# A minibinder against a bacterial family 28 glycosyl transferase

The target is a bacterial glycosyl transferase of family 28, or possibly one domain of it.

Target sequence: MIFVTVGTQLAFDRLIEAVDVWAGNNPGETVFAQIGPGQYKPKNCTFADFVPPDKANELIRTADLIISHAGMGSILTALKYQKPILVLPRKASLGEHRNEHQLATAKWLGRKPGVFVADEANDIATILSSRSQLKSGDGISEYAQPAFTDRLKDCIDLA

Starting binder sequence: SEEKKKLYKAVDVLSKGHREMVEMAIEKLEEDDEEELENVFKSLLEKHGVSKEISDAFIEVMRKAFKVDEKDDFLRLFPQYIAGV

A model of the two together, with the target as the first chain:
């Protein structure tokens, strides 16, 4: 089962439509989508406008693949449960968000194994054509990366 | 310096609390809410015995170390914390 989420606050019809078109060409795949306040109602996926947080967490924990906006919460939860996640960042230039923070989130978290980034909506079908290559990563490390903590120590030493 | 020693302890708390920090962030983030993640870092530090004064100073160390001076700075910092710099 594939779980698709755009969160609950902002519409993301560009993502939902791209996944819906793909699902129509892949009827053997089971897709459930949380579409938020979106206007596009998928025809080839089951969907809900809103899923309670505990249920959304359970869907991520049990899904084989997550397809999502590049929201920090969704990515972190997928990493926690070692689930592969494909993200499409919202773009402020398209009126999808107040700022470009999702592009930054995707840039950095897309470096982690198990996080896959579509730059544009039409990349989603292309990436999904190689679905067997979308492997989960190692999850969240036990300790912070030394490069991060060493930078803090250097700053403290200079103060 | 006593302040530097307490700041080093805060670094240690941050390093060892990496998974805990992720858990706290998941629980406190609301659906793409660009909420200030600064409070997640402070909460972890204070939970592990770092004083509020040192937690506030540590946030300024983080801002300086990563050259982050905008009010939504921690949205750009947190992914780097998770992925490494």
């Amino acid at each position: 089962m594939i779980f698709v989420t755009v969160g609950t606050q902002l519409a993301f019809d560009r993502l939902i439509e791209a996944v819906d078109v793909w699902a129509g060409n892949n009827p053997g795949e089971t897709v459930f989508a949380q579409i938020g306040p979106g206007q596009y109602k998928p025809k080839n996926c089951t969907f809900a406008d809103f899923v309670p947080p505990d249920k959304a967490n359970e869907l991520i924990r049990t899904a084989d693949l997550i397809i999502s906006h590049a929201g920090m919460g969704s990515i972190l939860t997928a990493l926690k449960y070692q689930k592969p996640i494909l993200v499409l960042p919202r773009k402020a230039s398209l009126g999808e968000h107040r700022n470009e923070h999702q592009l930054a989130t995707a840039k950095w978290l897309g470096r982690k194994p198990g996080v896959f980034v579509a730059d544009e909506a039409n990349d989603i079908a292309t990436i999904l054509s190689s679905r067997s290559q979308l492997k989960s990563g190692d999850g969240i490390s036990e300790y912070a990366q030394p490069a991060f903590t060493d930078r803090l120590k250097d700053c403290i030493d200079l103060a | 310096s006593e302040e530097k020693k307490k700041l080093y302890k805060a670094v240690d708390v941050l390093s060892k609390g990496h998974r805990e920090m992720v858990e706290m962030a998941i629980e406190k983030l609301e659906e793409d809410d660009e909420e200030e993640l600064e409070n997640v870092f402070k909460s972890l530090l204070e939970k592990h015995g770092v004083s509020k004064e040192i937690s506030d100073a540590f946030i300024e160390v983080m801002r300086k170390a990563f050259k982050v001076d905008e009010k939504d700075d921690f949205l750009r910092l947190f992914p780097q914390y998770i992925a490494g710099v």

All structures and binding effects described here are inferred by computation, and none has been measured.

## Helix 4 and target W108

The first design makes the binder replacements S15Q and P79A, and the pair is predicted to be helpful. On helix 1, Q15 keeps the serine's backbone hydrogen bond with target A144, and its longer side chain reaches target T149. On helix 4, P79 lies against target M72, T105, W108 and L109, whereas A79 touches only W108. Its neighbours L75, R76 and A83 find new contacts, though a few are lost elsewhere. Alanine suits a helix better than proline and may let this one settle differently, but either replacement could account for the gain. Both enter the running best.

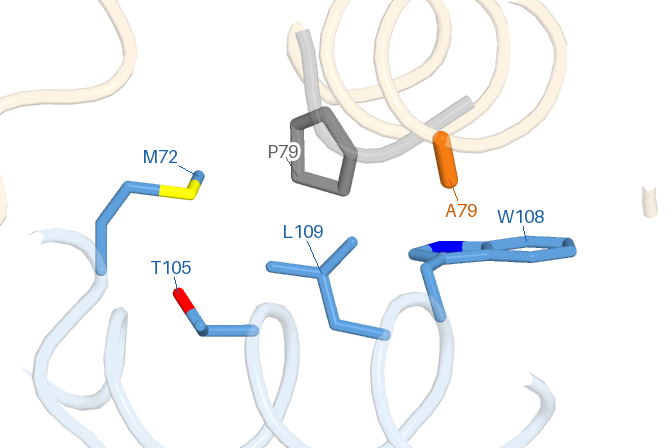
P79A beside target M72, T105, W108 and L109, with the old side chain in gray, the new one in orange and target residues in blue. Only one of the repeated predictions is pictured each time, with dashes for its possible hydrogen bonds; the description keeps to bonds found in a majority of the models.

With K71H and R76K, the model finds binding about as likely as before. Binder loop position 71 has no lasting contact with either side chain, and K76 rests on target W108 as the arginine does. Both offer a long, positively charged chain to the indole ring, which may make them interchangeable. The running best is unchanged.

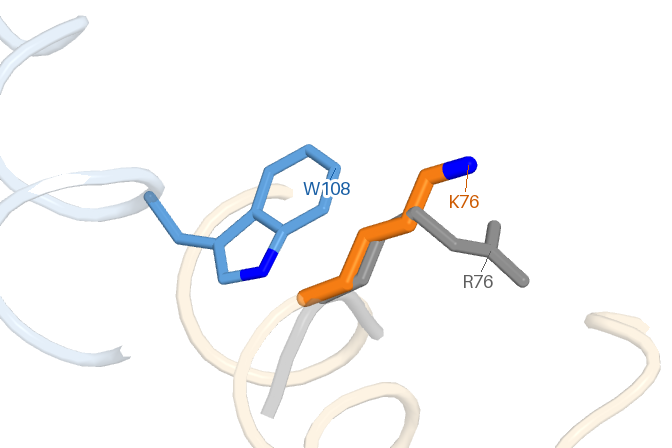
R76K next to target W108.

## Helix 1 and the target loop from I140 to A144

Combining H18Y, E23D and K71H is predicted to be harmful. Binder H18 hydrogen-bonds to target S141, both to its side chain and to its backbone. Y18 gives up these bonds and spreads along the loop from I140 to A144, while binder K16 loses target Y143. D23 keeps the salt bridge to target K80 but not the longer glutamate's packing, and H71 stays clear of the target. The cost cannot be assigned to one replacement, and none is kept.

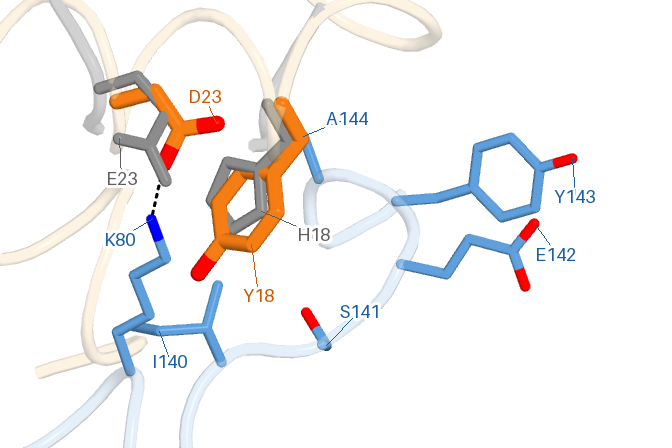
H18Y and E23D with target K80 and the loop from I140 to A144.

The set H18F, L75I and F78I comes out as harmless in the prediction. F18 also forfeits the bonds to target S141, lying against I140, E142, Y143 and A144. On helix 4, I75 adds target M72, H101 and T105 to the leucine's contact with A104, while the smaller I78 keeps M72 and loses L76. Gains and losses may cancel, and the S141 bonds appear dispensable in this setting. The running best stands.

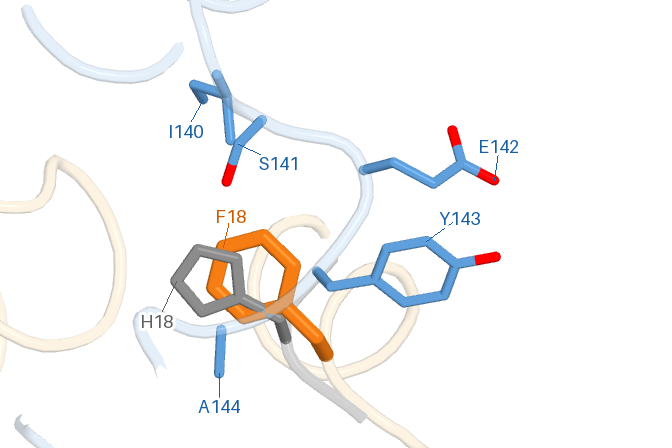
H18F against target I140, S141, E142, Y143 and A144.

A design bearing V11P, I26M and F78W is far less likely to bind, by the model. Binder position 11 shifts from target T149 and K153 to K153 and I156. M26 adds target T77 and K80 to the isoleucine's L76, but W78 loses the phenylalanine's hold on M72 and L76. Proline has no amide hydrogen and probably disturbs helix 1, and tryptophan may be too bulky for its site. All three are dropped.

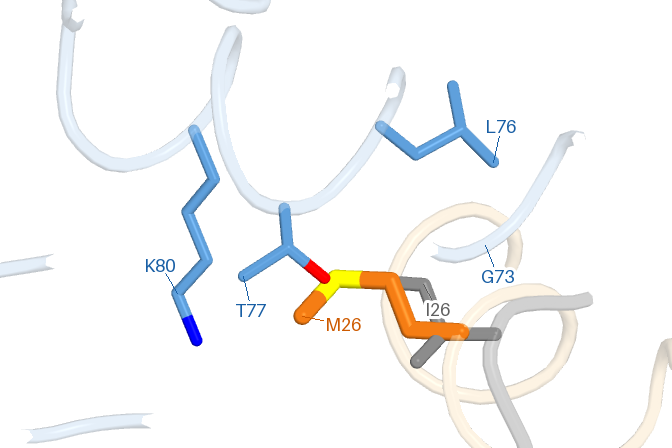
I26M among target G73, L76, T77 and K80.

## Along the target helices and around R111

V11Q, E31S and A83Y together are predicted to do harm. Q11 trades the valine's packing against target T149 and K153 for a hydrogen bond to the T149 backbone, and binder Y8 loses K153. Loop position 31 only grazes target Q9, before and after. Where A83 touches just target K112, Y83 lies against L109, R111 and K112 and bonds to the backbone of L109 and K112, while binder V85 loses R111. The new polar bonds may not repay the lost packing, and the design is set aside.

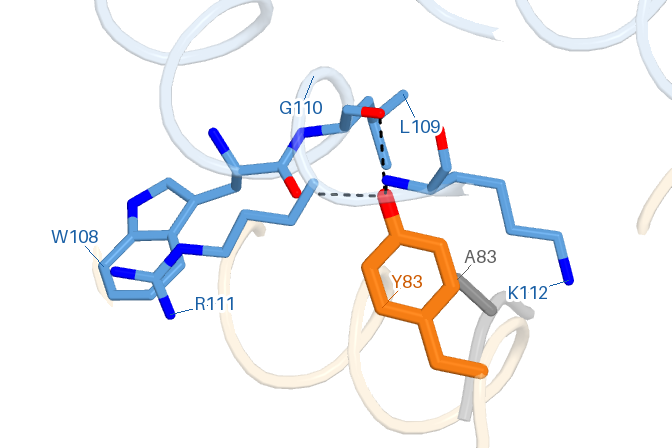
A83Y beside the target stretch from W108 to K112.

The model also rates binding less likely with A65V and L77F. On helix 3, A65 touches target C155 and makes a backbone hydrogen bond to R151. V65 contacts R151, L152 and C155 but lacks that bond, and binder F66 loses L152. F77 meets target F148 just as the leucine does, while binder Q80 loses it. Larger side chains may crowd this hydrophobic patch, and neither is adopted.

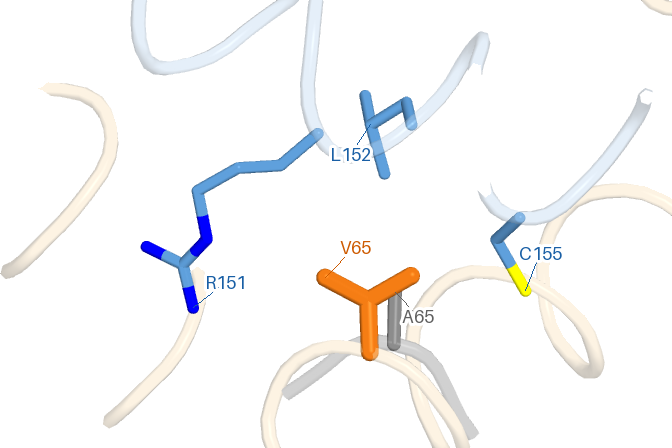
A65V with target R151, L152 and C155, the old binder overlaid on the new pose.

Next come R19Y, E31R and F66D, a combination predicted to be harmful. Y19 preserves the arginine's hydrogen bond to the backbone of target I140 and its contacts with S141 and E142. R31 brings a positive charge close to target R98. D66 scarcely reaches target R151, whereas F66 covers F148, R151 and L152. Charge repulsion and the loss of an aromatic ring from a hydrophobic patch are both plausible causes. The running best remains.

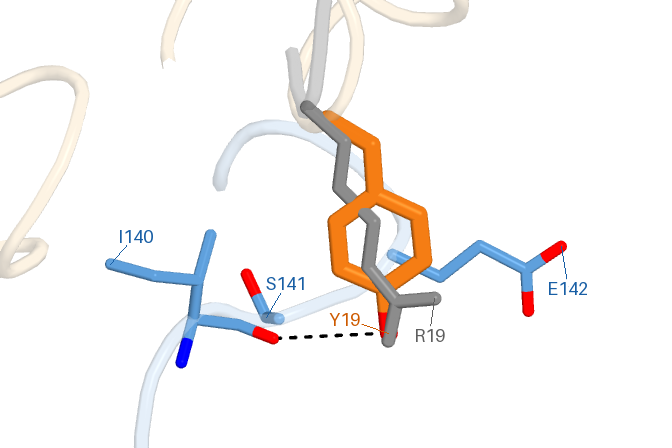
R19Y alongside target I140, S141 and E142.

## Target L76, K80 and F148

Pairing E23D with A25L is predicted to be harmless, with no clear benefit. D23 again holds the salt bridge to target K80 without the glutamate's packing. L25 reaches target M72 and L76, where the alanine only brushes L76. The extra hydrophobic contact either matters little or offsets the shorter acid, and the pair is not carried forward.

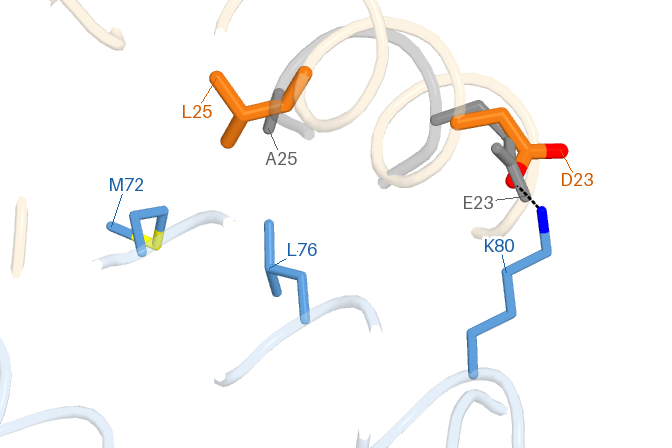
E23D and A25L near target M72, L76 and K80.

K16N with Y81Q leaves the binder less likely to bind, by the model. The shorter N16 no longer reaches target Y143. Q81 retains target F148 but loses the tyrosine's contact with A144, and binder Q80 slips off F148. Both replacements take nonpolar surface away from target aromatic rings, which may explain the decline. Neither is kept.

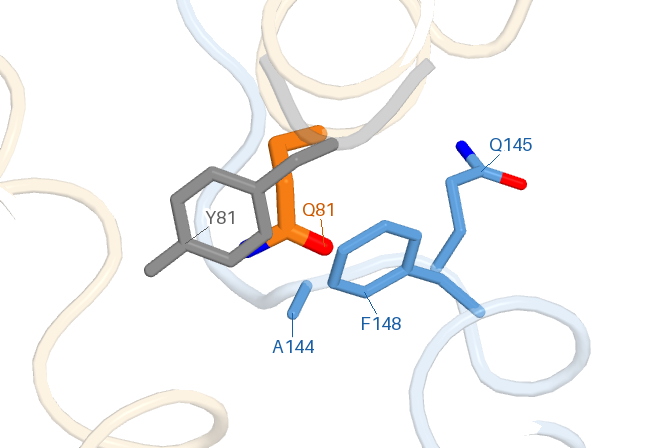
Y81Q with target A144, Q145 and F148.

For I26N and V61P, the predicted harm is large. N26 still touches target L76, though now with a polar amide against a leucine, and binder L29 loses target M72. V61 sits against target C155 and I156, whereas P61 makes only glancing contact with these and L152. A proline within helix 3 probably distorts it, but the asparagine may share the blame. The design is discarded.

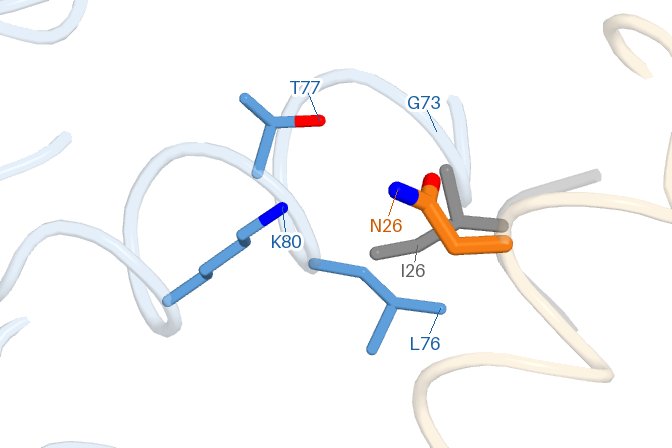
I26N facing target G73, L76, T77 and K80.

## Helix 1 and the binder's C-terminus

Y8K and H18Y are jointly predicted to be harmful. Binder Y8 lies across target K153 and I156 and hydrogen-bonds to D157. K8 keeps I156 and forms a salt bridge with D157, but loses K153. Y18 once more exchanges the bonds to target S141 for broader loop contact. An exposed salt bridge may be a poor substitute for the ring at position 8, although that replacement is not tested alone. The running best holds.

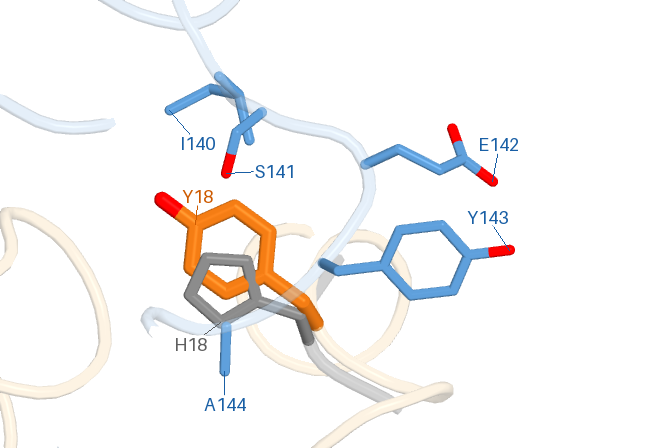
H18Y along the target loop from I140 to A144.

A design with H18Y, E23I and V85F is more likely to bind, by the model. Y18 lies against target I140, S141, Y143 and A144 without the histidine's hydrogen bonds. I23 abandons the salt bridge to target K80 and has no lasting contact, while nearby binder I26 gains K80 and V22 gains L76. At the C-terminus, F85 adds target W108 to the valine's contact with R111, placing a ring by aromatic and cationic partners that suit it. Because H18Y also appears in two poorer designs, its companions may decide the result, but neither is isolated. All three enter the running best.

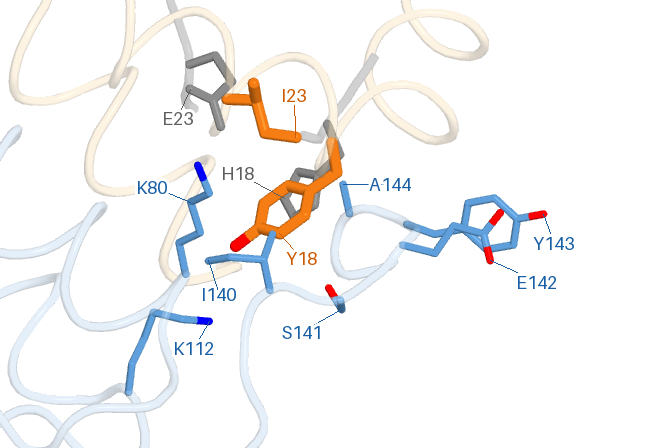
H18Y and E23I with target K80, K112 and the loop from I140 to A144.

## Across helices 1, 3 and 4

Q15L, V61N and D73T are predicted to be severely harmful as a group. In the running best, Q15 engages target A144 and T149, V61 lies against C155 and I156, and D73 just skims H101. The model cannot place the altered binder reliably, so there are no new contacts to explain the result. A polar asparagine at the hydrophobic position 61 is one suspect. None is retained.

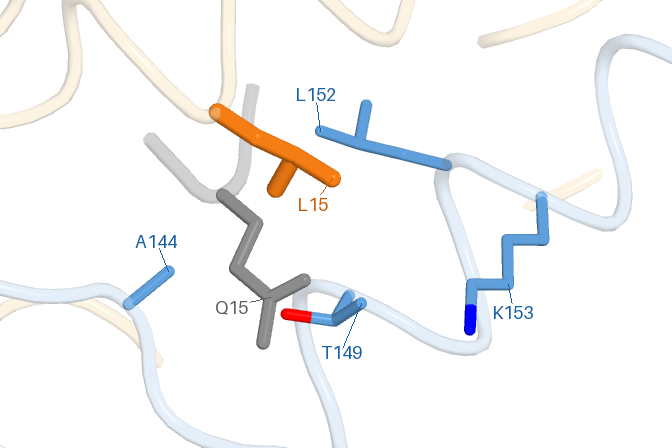
Q15L with target A144, T149, L152 and K153.

K71H and R76K, now applied to the newer running best, are predicted to be harmless. Position 71 again stays away from the target. R76 only brushes target W108 here, and K76 touches A104 instead, while binder L75 loses T105. These small shifts seem to balance, and the running best is unchanged.

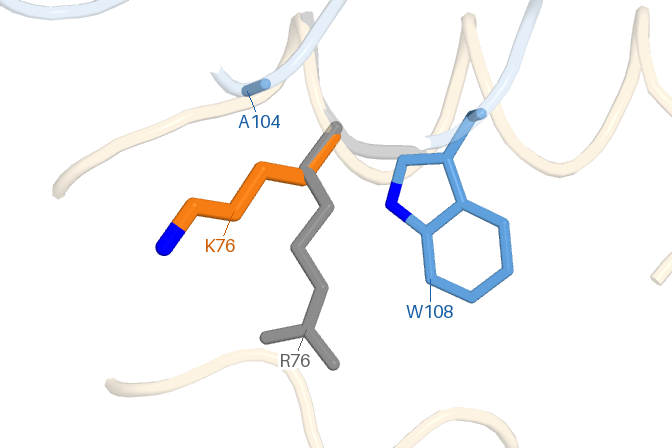
R76K near target A104 and W108.

## The whole interface

The best design overall carries S15Q, H18Y, E23I, P79A and V85F. It is more likely to bind than the starting design, by the model, and its interface is predicted with confidence.

Final binder sequence: SEEKKKLYKAVDVLQKGYREMVIMAIEKLEEDDEEELENVFKSLLEKHGVSKEISDAFIEVMRKAFKVDEKDDFLRLFAQYIAGF

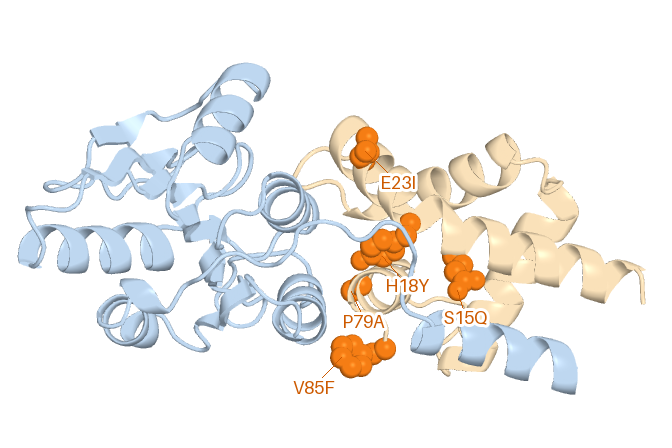
The final complex, with the target in pale blue, the binder in pale orange and side chains that differ from the start as orange spheres.

The predictions favor nonpolar cover for the target helix bearing F148, L152, C155 and I156. Binder Y8, V11, V61, A65, F66 and Y81 line this region, and every design that alters one of them fares worse, though always with other replacements present. The preferred pattern is aromatic rings at 8, 66 and 81, valines at 11 and 61, and a small residue at 65.

Along the target loop from I140 to A144, the favored design uses glutamine at binder position 15, lysine at 16, a ring at 18 and arginine at 19. It can do without the hydrogen bonds to target S141 and the salt bridge to K80. Hydrophobic binder residues V22, I26, F78 and I82 cover target M72 and L76, and alanine at 79 and phenylalanine at 85 meet W108. Positions 71 and 76 tolerate the conservative changes tried.

The predictions argue against prolines within helices 1 and 3, polar or charged side chains at the hydrophobic positions, extra bulk at 65, 78 or 83, and positive charge near target R98. Each of these cautions is inferred from designs with several replacements.